# Sequence variants of a minibinder against a Fido domain-containing protein

The target was a Fido domain-containing protein.

Target sequence: MIEYLDLEDLLEIACAAVGEDVAVRDYGLLESALARPRASVFGEDAYADLHVKAAALMQSLARNNALADGNKRLAWTASRTFLAINEVGIRAPEDDRFEFVIAVATGGLADLGEIAERLRAWSYSGE

Starting binder sequence: MSEFYKKLIPYFLKEGILTEKEVEEATPEEGAEVLIKTLKELDGPIPYLDDEGKIDYEKYRQR

Here is the predicted structure of the unmutated complex.
């Protein structure tokens, strides 16, 4: 069963990643991003794959500017945390991580399938 | 213990961040500290490791 983040979780992530003084410009945009992994069409998951769910969350947070500052950091950290609560870890080189996050935020990497495959390439399920 | 902390317990155990005993014995304050530390580590991927295979926080911060 897939675990999901809620708004309280996301706000704690924002405080940790951006800082205790993080400023939320629009709470509705945070909720909208949180709703994407759970999206359904005719009673079925719009995104059945765990990594596609993480990609959808990341894309929304990176691009919707819910925070005054730190949206890219929130997008990255929230998507990693979503994977972590589902027992999937990420190992990504720092420079590759930065380029990936920028590409998602700018729309240079817009396809959810491609975003998901990048996350999967860095993913591990520890033993 | 917060609900968020509880969602991460399987991750804490699998990664060796906490043992089962430590999960059972954590005070709410200790649990909050582990949660915050874990979230900060999830913020920063780790491209630099020291000779022991541990995170090199000094090199990460200087970038």

All structures were computed, and effects on binding were judged from these predicted complexes rather than measured.

## 1. K40R

The K40R form of the binder was predicted to grip the target about as tightly as the starting design. Lysine and arginine at this helix 3 position both rested against target A16, presumably through their similar hydrocarbon stems. The swap was not kept.

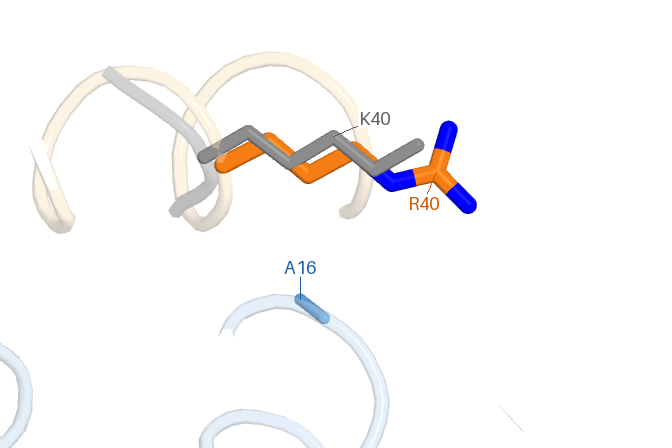
K40R beside target A16, with the old side chain in gray, the new one in orange and the target in blue. Throughout, dashed lines are the polar contacts of just the one model drawn; the description keeps to bonds found in a majority of the models.

## 2. P10H

Introduced into the starting design, P10H was a large setback for predicted binding. P10, in binder helix 1, had lain against target E87. The variant could not be placed reliably on the target, so the contacts did not show why the larger, polar histidine failed. Proline stayed.

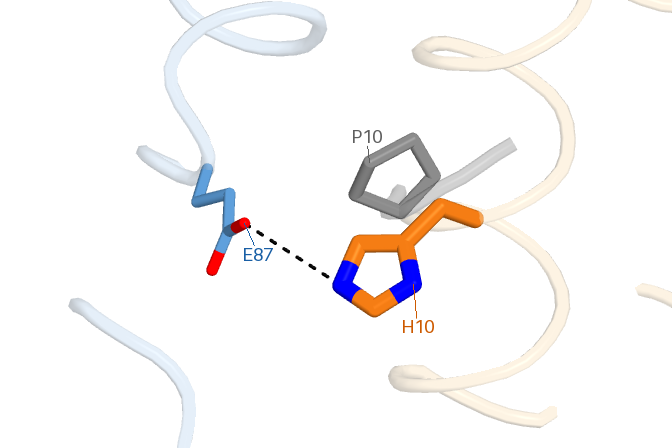
P10H shown with target E87.

## 3. K14N/K40F/Y60W

Following K14N/K40F/Y60W, the binder was expected to bind more weakly. Binder K14 had formed a salt bridge with target E87, K40 had touched target A16, and Y60 in helix 4 had grazed target E94. Neutral asparagine cannot maintain a salt bridge, but with no dependable model of the complex, no single swap could be blamed. All three were dropped.

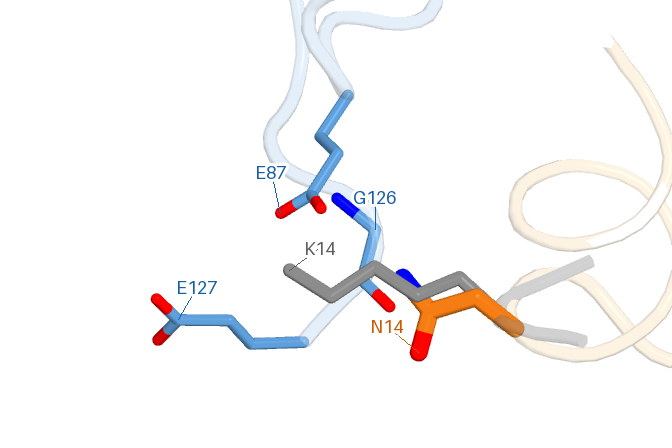
K14N with target E87, G126 and E127.

## 4. K7H

The K7H form was predicted to hold the target far less tightly. From helix 1, binder K7 had hydrogen-bonded to the backbone of target Y4, paired with target D9 and leaned on target I85. The variant had no reliable placement, but the shorter, mostly uncharged histidine probably could not fill all these roles. Lysine was retained.

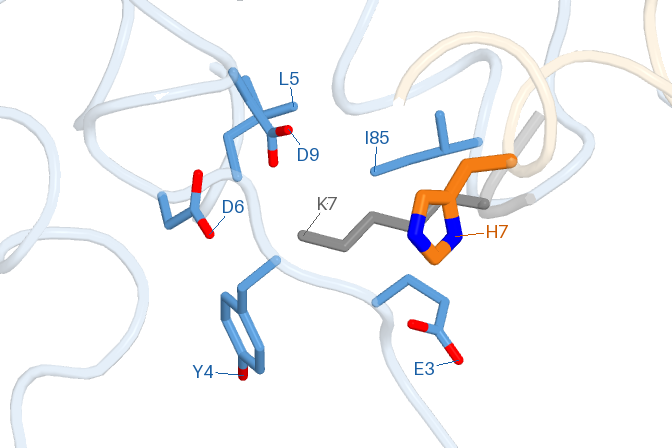
K7H among target E3, Y4, L5, D6, D9 and I85.

## 5. K7A/Y11R/Y60W

Introduced together, K7A/Y11R/Y60W were a severe setback for computed binding, and left the binder's position uncertain. Alanine removed the charge that paired with target D9, arginine replaced a ring resting on target A84, and tryptophan added bulk near target E94. Losing K7 was a plausible cause, given K7H, although it was not isolated here. The starting design remained the best design so far.

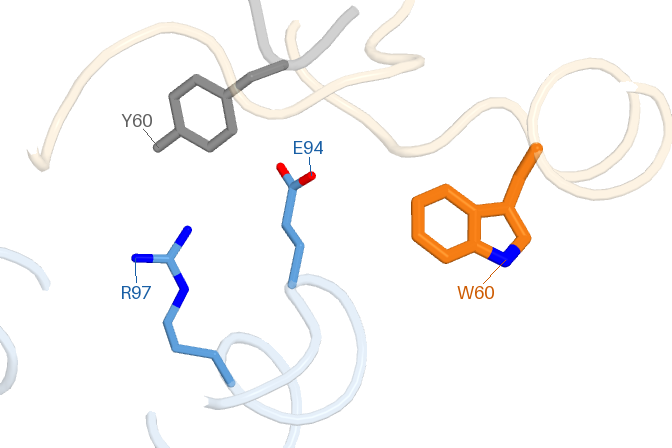
Y60W with target E94 and R97, the variant superimposed on the earlier design's pose.

## 6. F4L

Following F4L, the binder was predicted to bind more strongly. In helix 1, phenylalanine had contacted target L5, D9, E12, I13 and T81, of which leucine kept D9, E12 and I13. Binder S2 gained a hydrogen bond to target E12, while binder L39 and K40 lost touch with target E12 and A16, respectively. The smaller hydrophobic side chain may have let the helix settle more favorably despite the lost contacts. This variant became the best design so far.

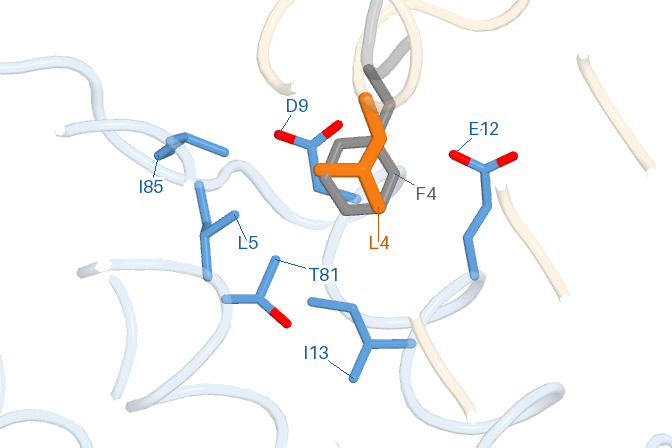
F4L with target L5, D9, E12, I13, T81 and I85.

## 7. K14R/D43N/P45L

The K14R/D43N/P45L form gripped the target more tightly in the prediction. Binder K14 had by now only skimmed target E87 and S125, whereas arginine made a salt bridge to E87 and reached target G126. In helix 3, N43 gave up aspartate's salt bridge to target R73, kept its contacts with target A17 and T77, and added a backbone hydrogen bond to target W76. In the following loop, L45 lay against target W76 and F98, where proline had only brushed target E94. The gain could not be assigned to one swap, and all three were carried forward.

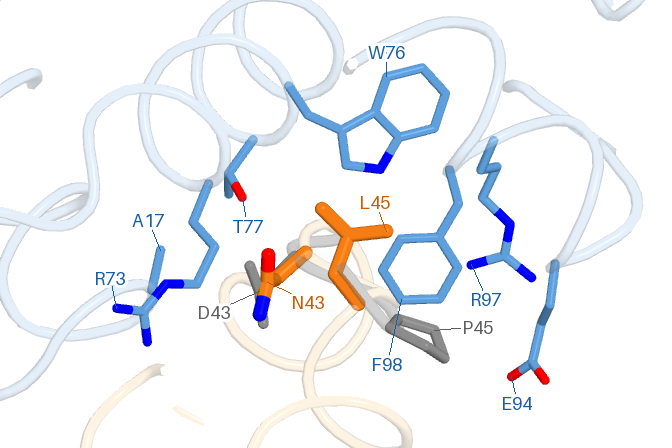
D43N and P45L with target A17, R73, W76, T77, E94, R97 and F98.

## 8. Y11L

Introduced into the best design so far, Y11L was a setback for modelled binding. Tyrosine in helix 1 had rested on target A84, which leucine scarcely reached. Binder P10 also lost contact with target E87, and binder E15 lost its hydrogen bond to target Y124, suggesting that the ring helped seat this stretch of helix. Tyrosine stayed.

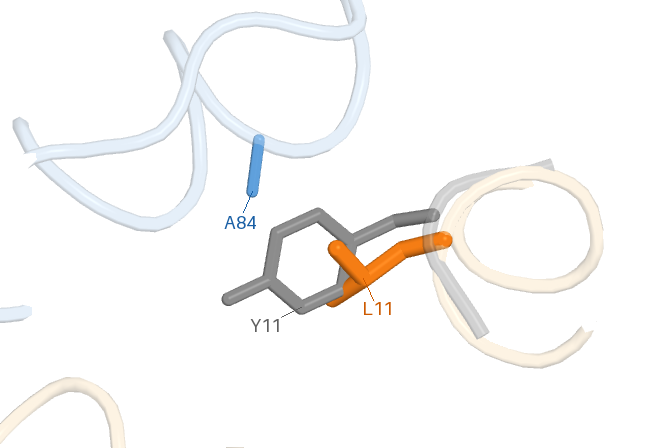
Y11L beside target A84.

## 9. Y60R

Following Y60R, the binder was expected to bind about as strongly as before. Arginine preserved tyrosine's contact with target F98 and added a salt bridge to target D95, while binder L49 met target K72. The cost of drawing charged groups out of water may have offset the new pairing. The swap was not adopted.

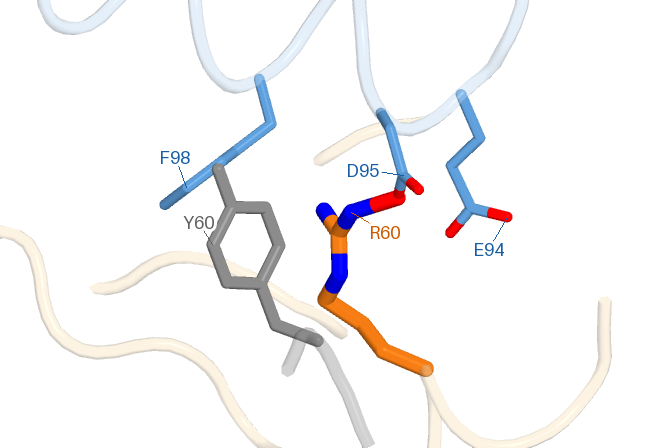
Y60R with target E94, D95 and F98, the old binder superimposed on the new pose.

## 10. L4F/E15K/L42P

The L4F/E15K/L42P form was predicted to grip far less tightly, and gave no trustworthy complex. L4F undid a favorable swap, and E15K replaced the hydrogen-bonding partner of target Y124. Binder L42 had nestled against target R80 and T81, with backbone hydrogen bonds to target W76 and R80. Proline could have distorted helix 3 there, but the three effects were not separated. The variant was discarded.

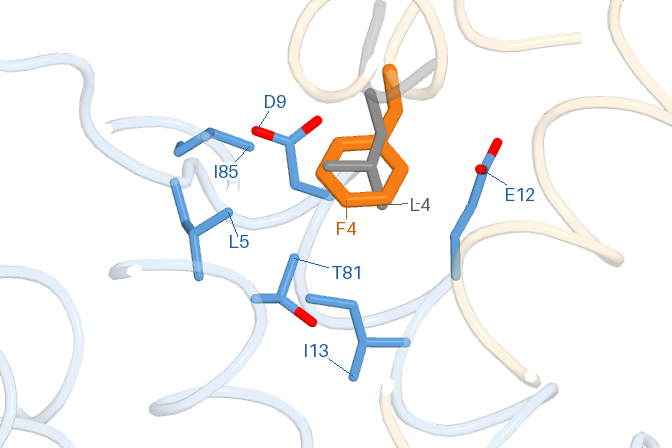
L4F with target L5, D9, E12, I13, T81 and I85.

## 11. E3R

Introduced into helix 1, E3R was a roughly neutral change for predicted binding. Glutamate had hardly touched target D9, whereas arginine formed salt bridges with target D6 and E8. Binder Y60 also gained contact with target E94. Such charge pairs may have been too exposed to water to add much, and E3 was retained.

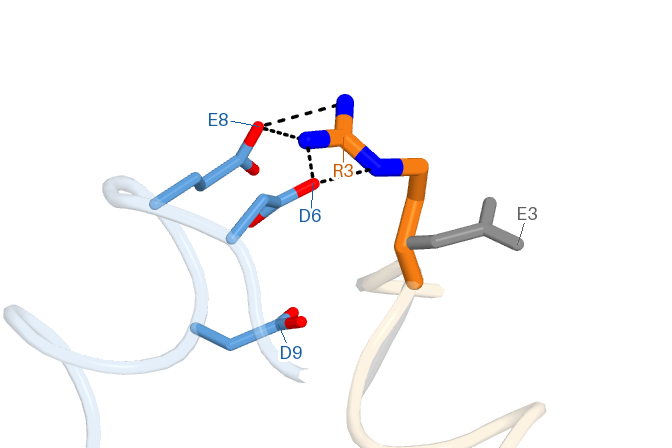
E3R with target D6, E8 and D9.

## 12. I55F

Following I55F, computed binding was about as strong as before. Both side chains at this loop position lay against target F98, so an aromatic ring apparently offered nothing beyond isoleucine's hydrophobic contact. The best design so far was unchanged.

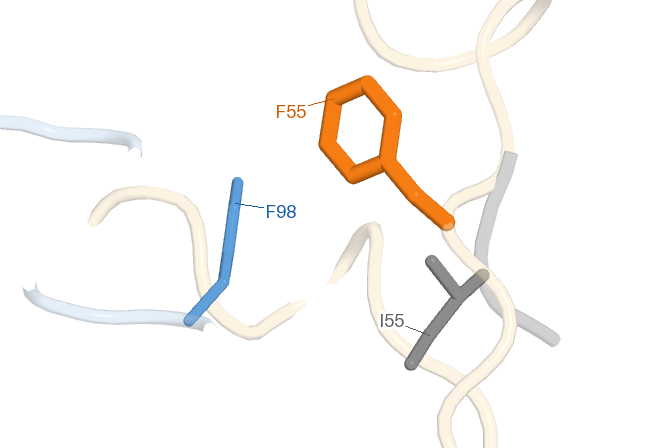
I55F beside target F98.

## 13. P47E

The P47E form was predicted to hold the target more tightly. This loop proline had made no lasting contact, and glutamate only grazed target R73. However, binder N43 gained a hydrogen bond to the backbone of target A17, and binder I46 settled against target W76 and R97. The benefit may have come from a freer loop, perhaps aided by attraction to the positive R73. The swap was carried forward.

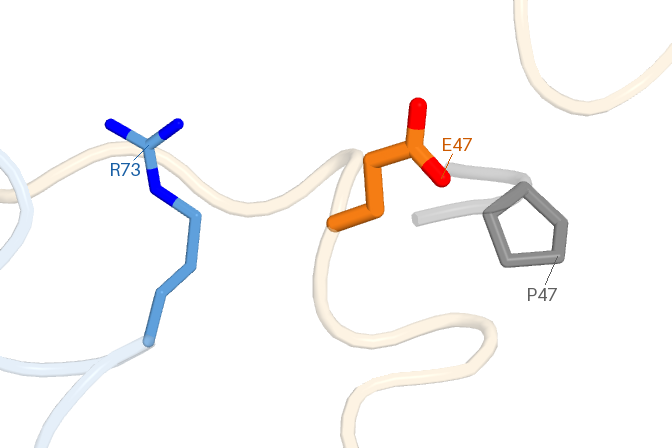
P47E with target R73, the old binder superimposed on the new pose.

## 14. E3K/L42W/L49W

Introduced together, E3K/L42W/L49W were a setback for predicted binding. Binder K3 paired with target D6 and E8, as arginine had without benefit. W42 reached target A84 but lost the backbone hydrogen bond to target R80. In the loop, W49 kept target F98 and V101 but lost leucine's contacts with target K72 and I102 and its backbone hydrogen bond to target R73.

Other contacts shifted too: binder N43, for example, lost hydrogen bonds to target W76 and T77 and gained one to target R97. The bulky tryptophans probably fitted poorly, although neither was tested alone. None of the swaps was kept.

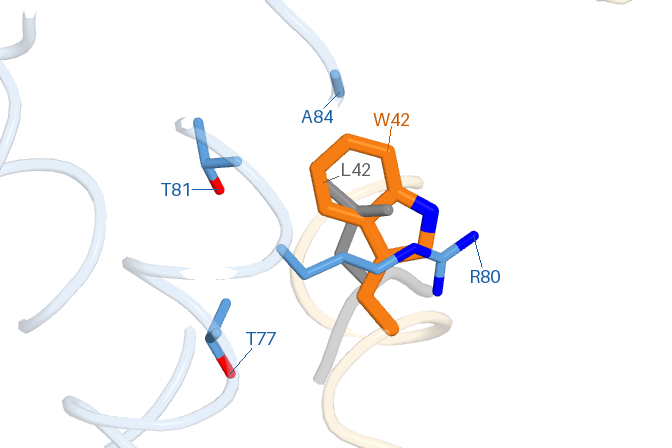
L42W with target T77, R80, T81 and A84.

## 15. N43L

Following N43L, the binder was expected to bind more strongly. Leucine gave up asparagine's hydrogen bonds to target A17 and T77, lay against target A17 and R73, and preserved the backbone hydrogen bond to target W76. Binder K40 lost contact with target A16. Nonpolar contact with alanine and the arginine stem seemed to suit this site better than side-chain hydrogen bonding. The variant became the best design so far.

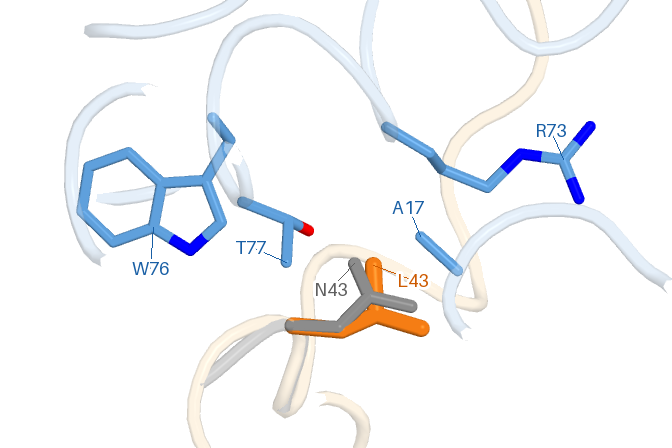
N43L with target A17, R73, W76 and T77.

## 16. L45P

The L45P form, which restored the starting residue, gripped more tightly in the prediction. Proline kept leucine's contacts with target E94 and F98 and added target R97, while binder Y60 also met target E94. Its rigid ring may have steadied the loop. The swap was kept, and it cautioned against crediting L45 for the gain in variant 7, although neighboring residues had since changed.

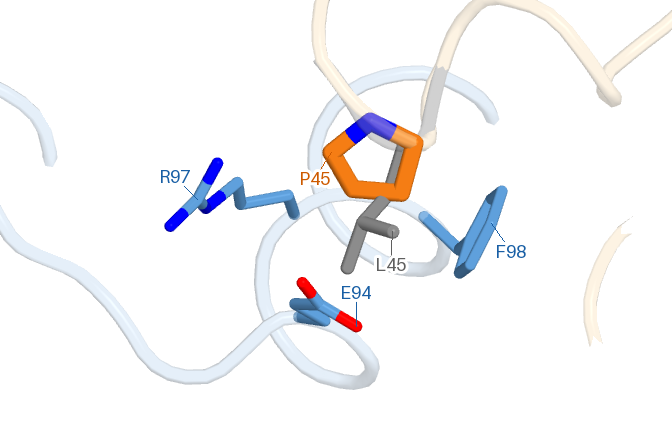
L45P with target E94, R97 and F98.

## 17. L39N

Introduced into helix 3, L39N was a setback for modelled binding. Leucine had covered target I13 and A16, whereas asparagine touched only A16. Binder L43 lost its backbone hydrogen bond to target W76, though binder L4 gained one to target D9. A polar amide was probably a poor match for this hydrophobic patch, and leucine stayed.

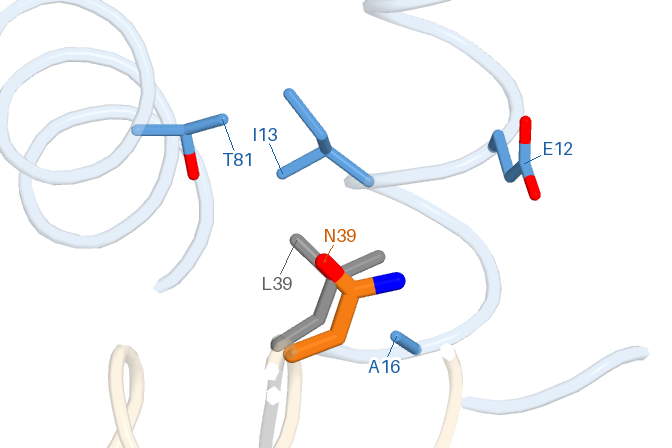
L39N with target E12, I13, A16 and T81.

## What the predictions favored

Variant 16 was the best design overall. It differed from the start by F4L/K14R/D43L/P47E and was predicted to bind far better, with a confidently modelled interface.

Final binder sequence: MSELYKKLIPYFLREGILTEKEVEEATPEEGAEVLIKTLKELLGPIEYLDDEGKIDYEKYRQR

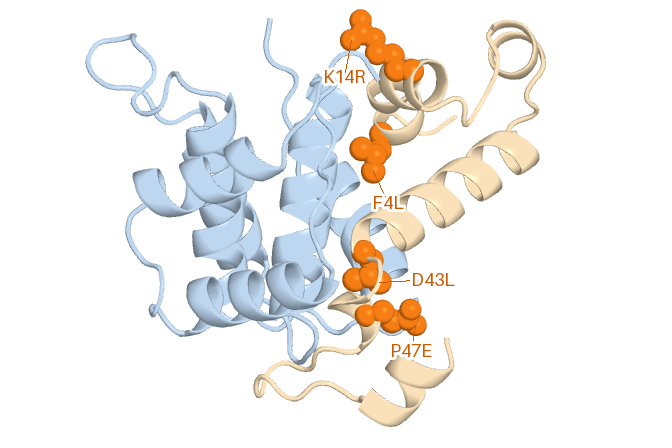
The final complex, with the target in pale blue, the binder in pale orange and side chains that differ from the start as orange spheres.

In binder helix 1, the predictions favored leucine over phenylalanine at position 4, lysine at 7 facing target D9, proline at 10 and tyrosine at 11. Binder R14 and E15 supplied polar links to target E87 and Y124, though neither was tested alone.

In helix 3, they favored medium-sized hydrophobic side chains: leucines at 39, 42 and 43 against target I13, A16, A17, R73, R80 and T81, with backbone hydrogen bonds to target W76. In the following loop, proline was preferred at 45 and glutamate at 47. Binder I46, L49, I55 and Y60 covered the hydrophobic surface around target F98, while binder D51, never varied, hydrogen-bonded to the backbone of target G70, N71 and K72.

The predictions argued against histidine at binder positions 7 or 10, leucine at 11 and asparagine at 39. Proline at 42 and tryptophan at 42, 49 or 60 were suspect only from combined swaps. Extra salt bridges from positions 3 and 60 brought no predicted gain, whereas well-fitting nonpolar side chains at 4 and 43 did.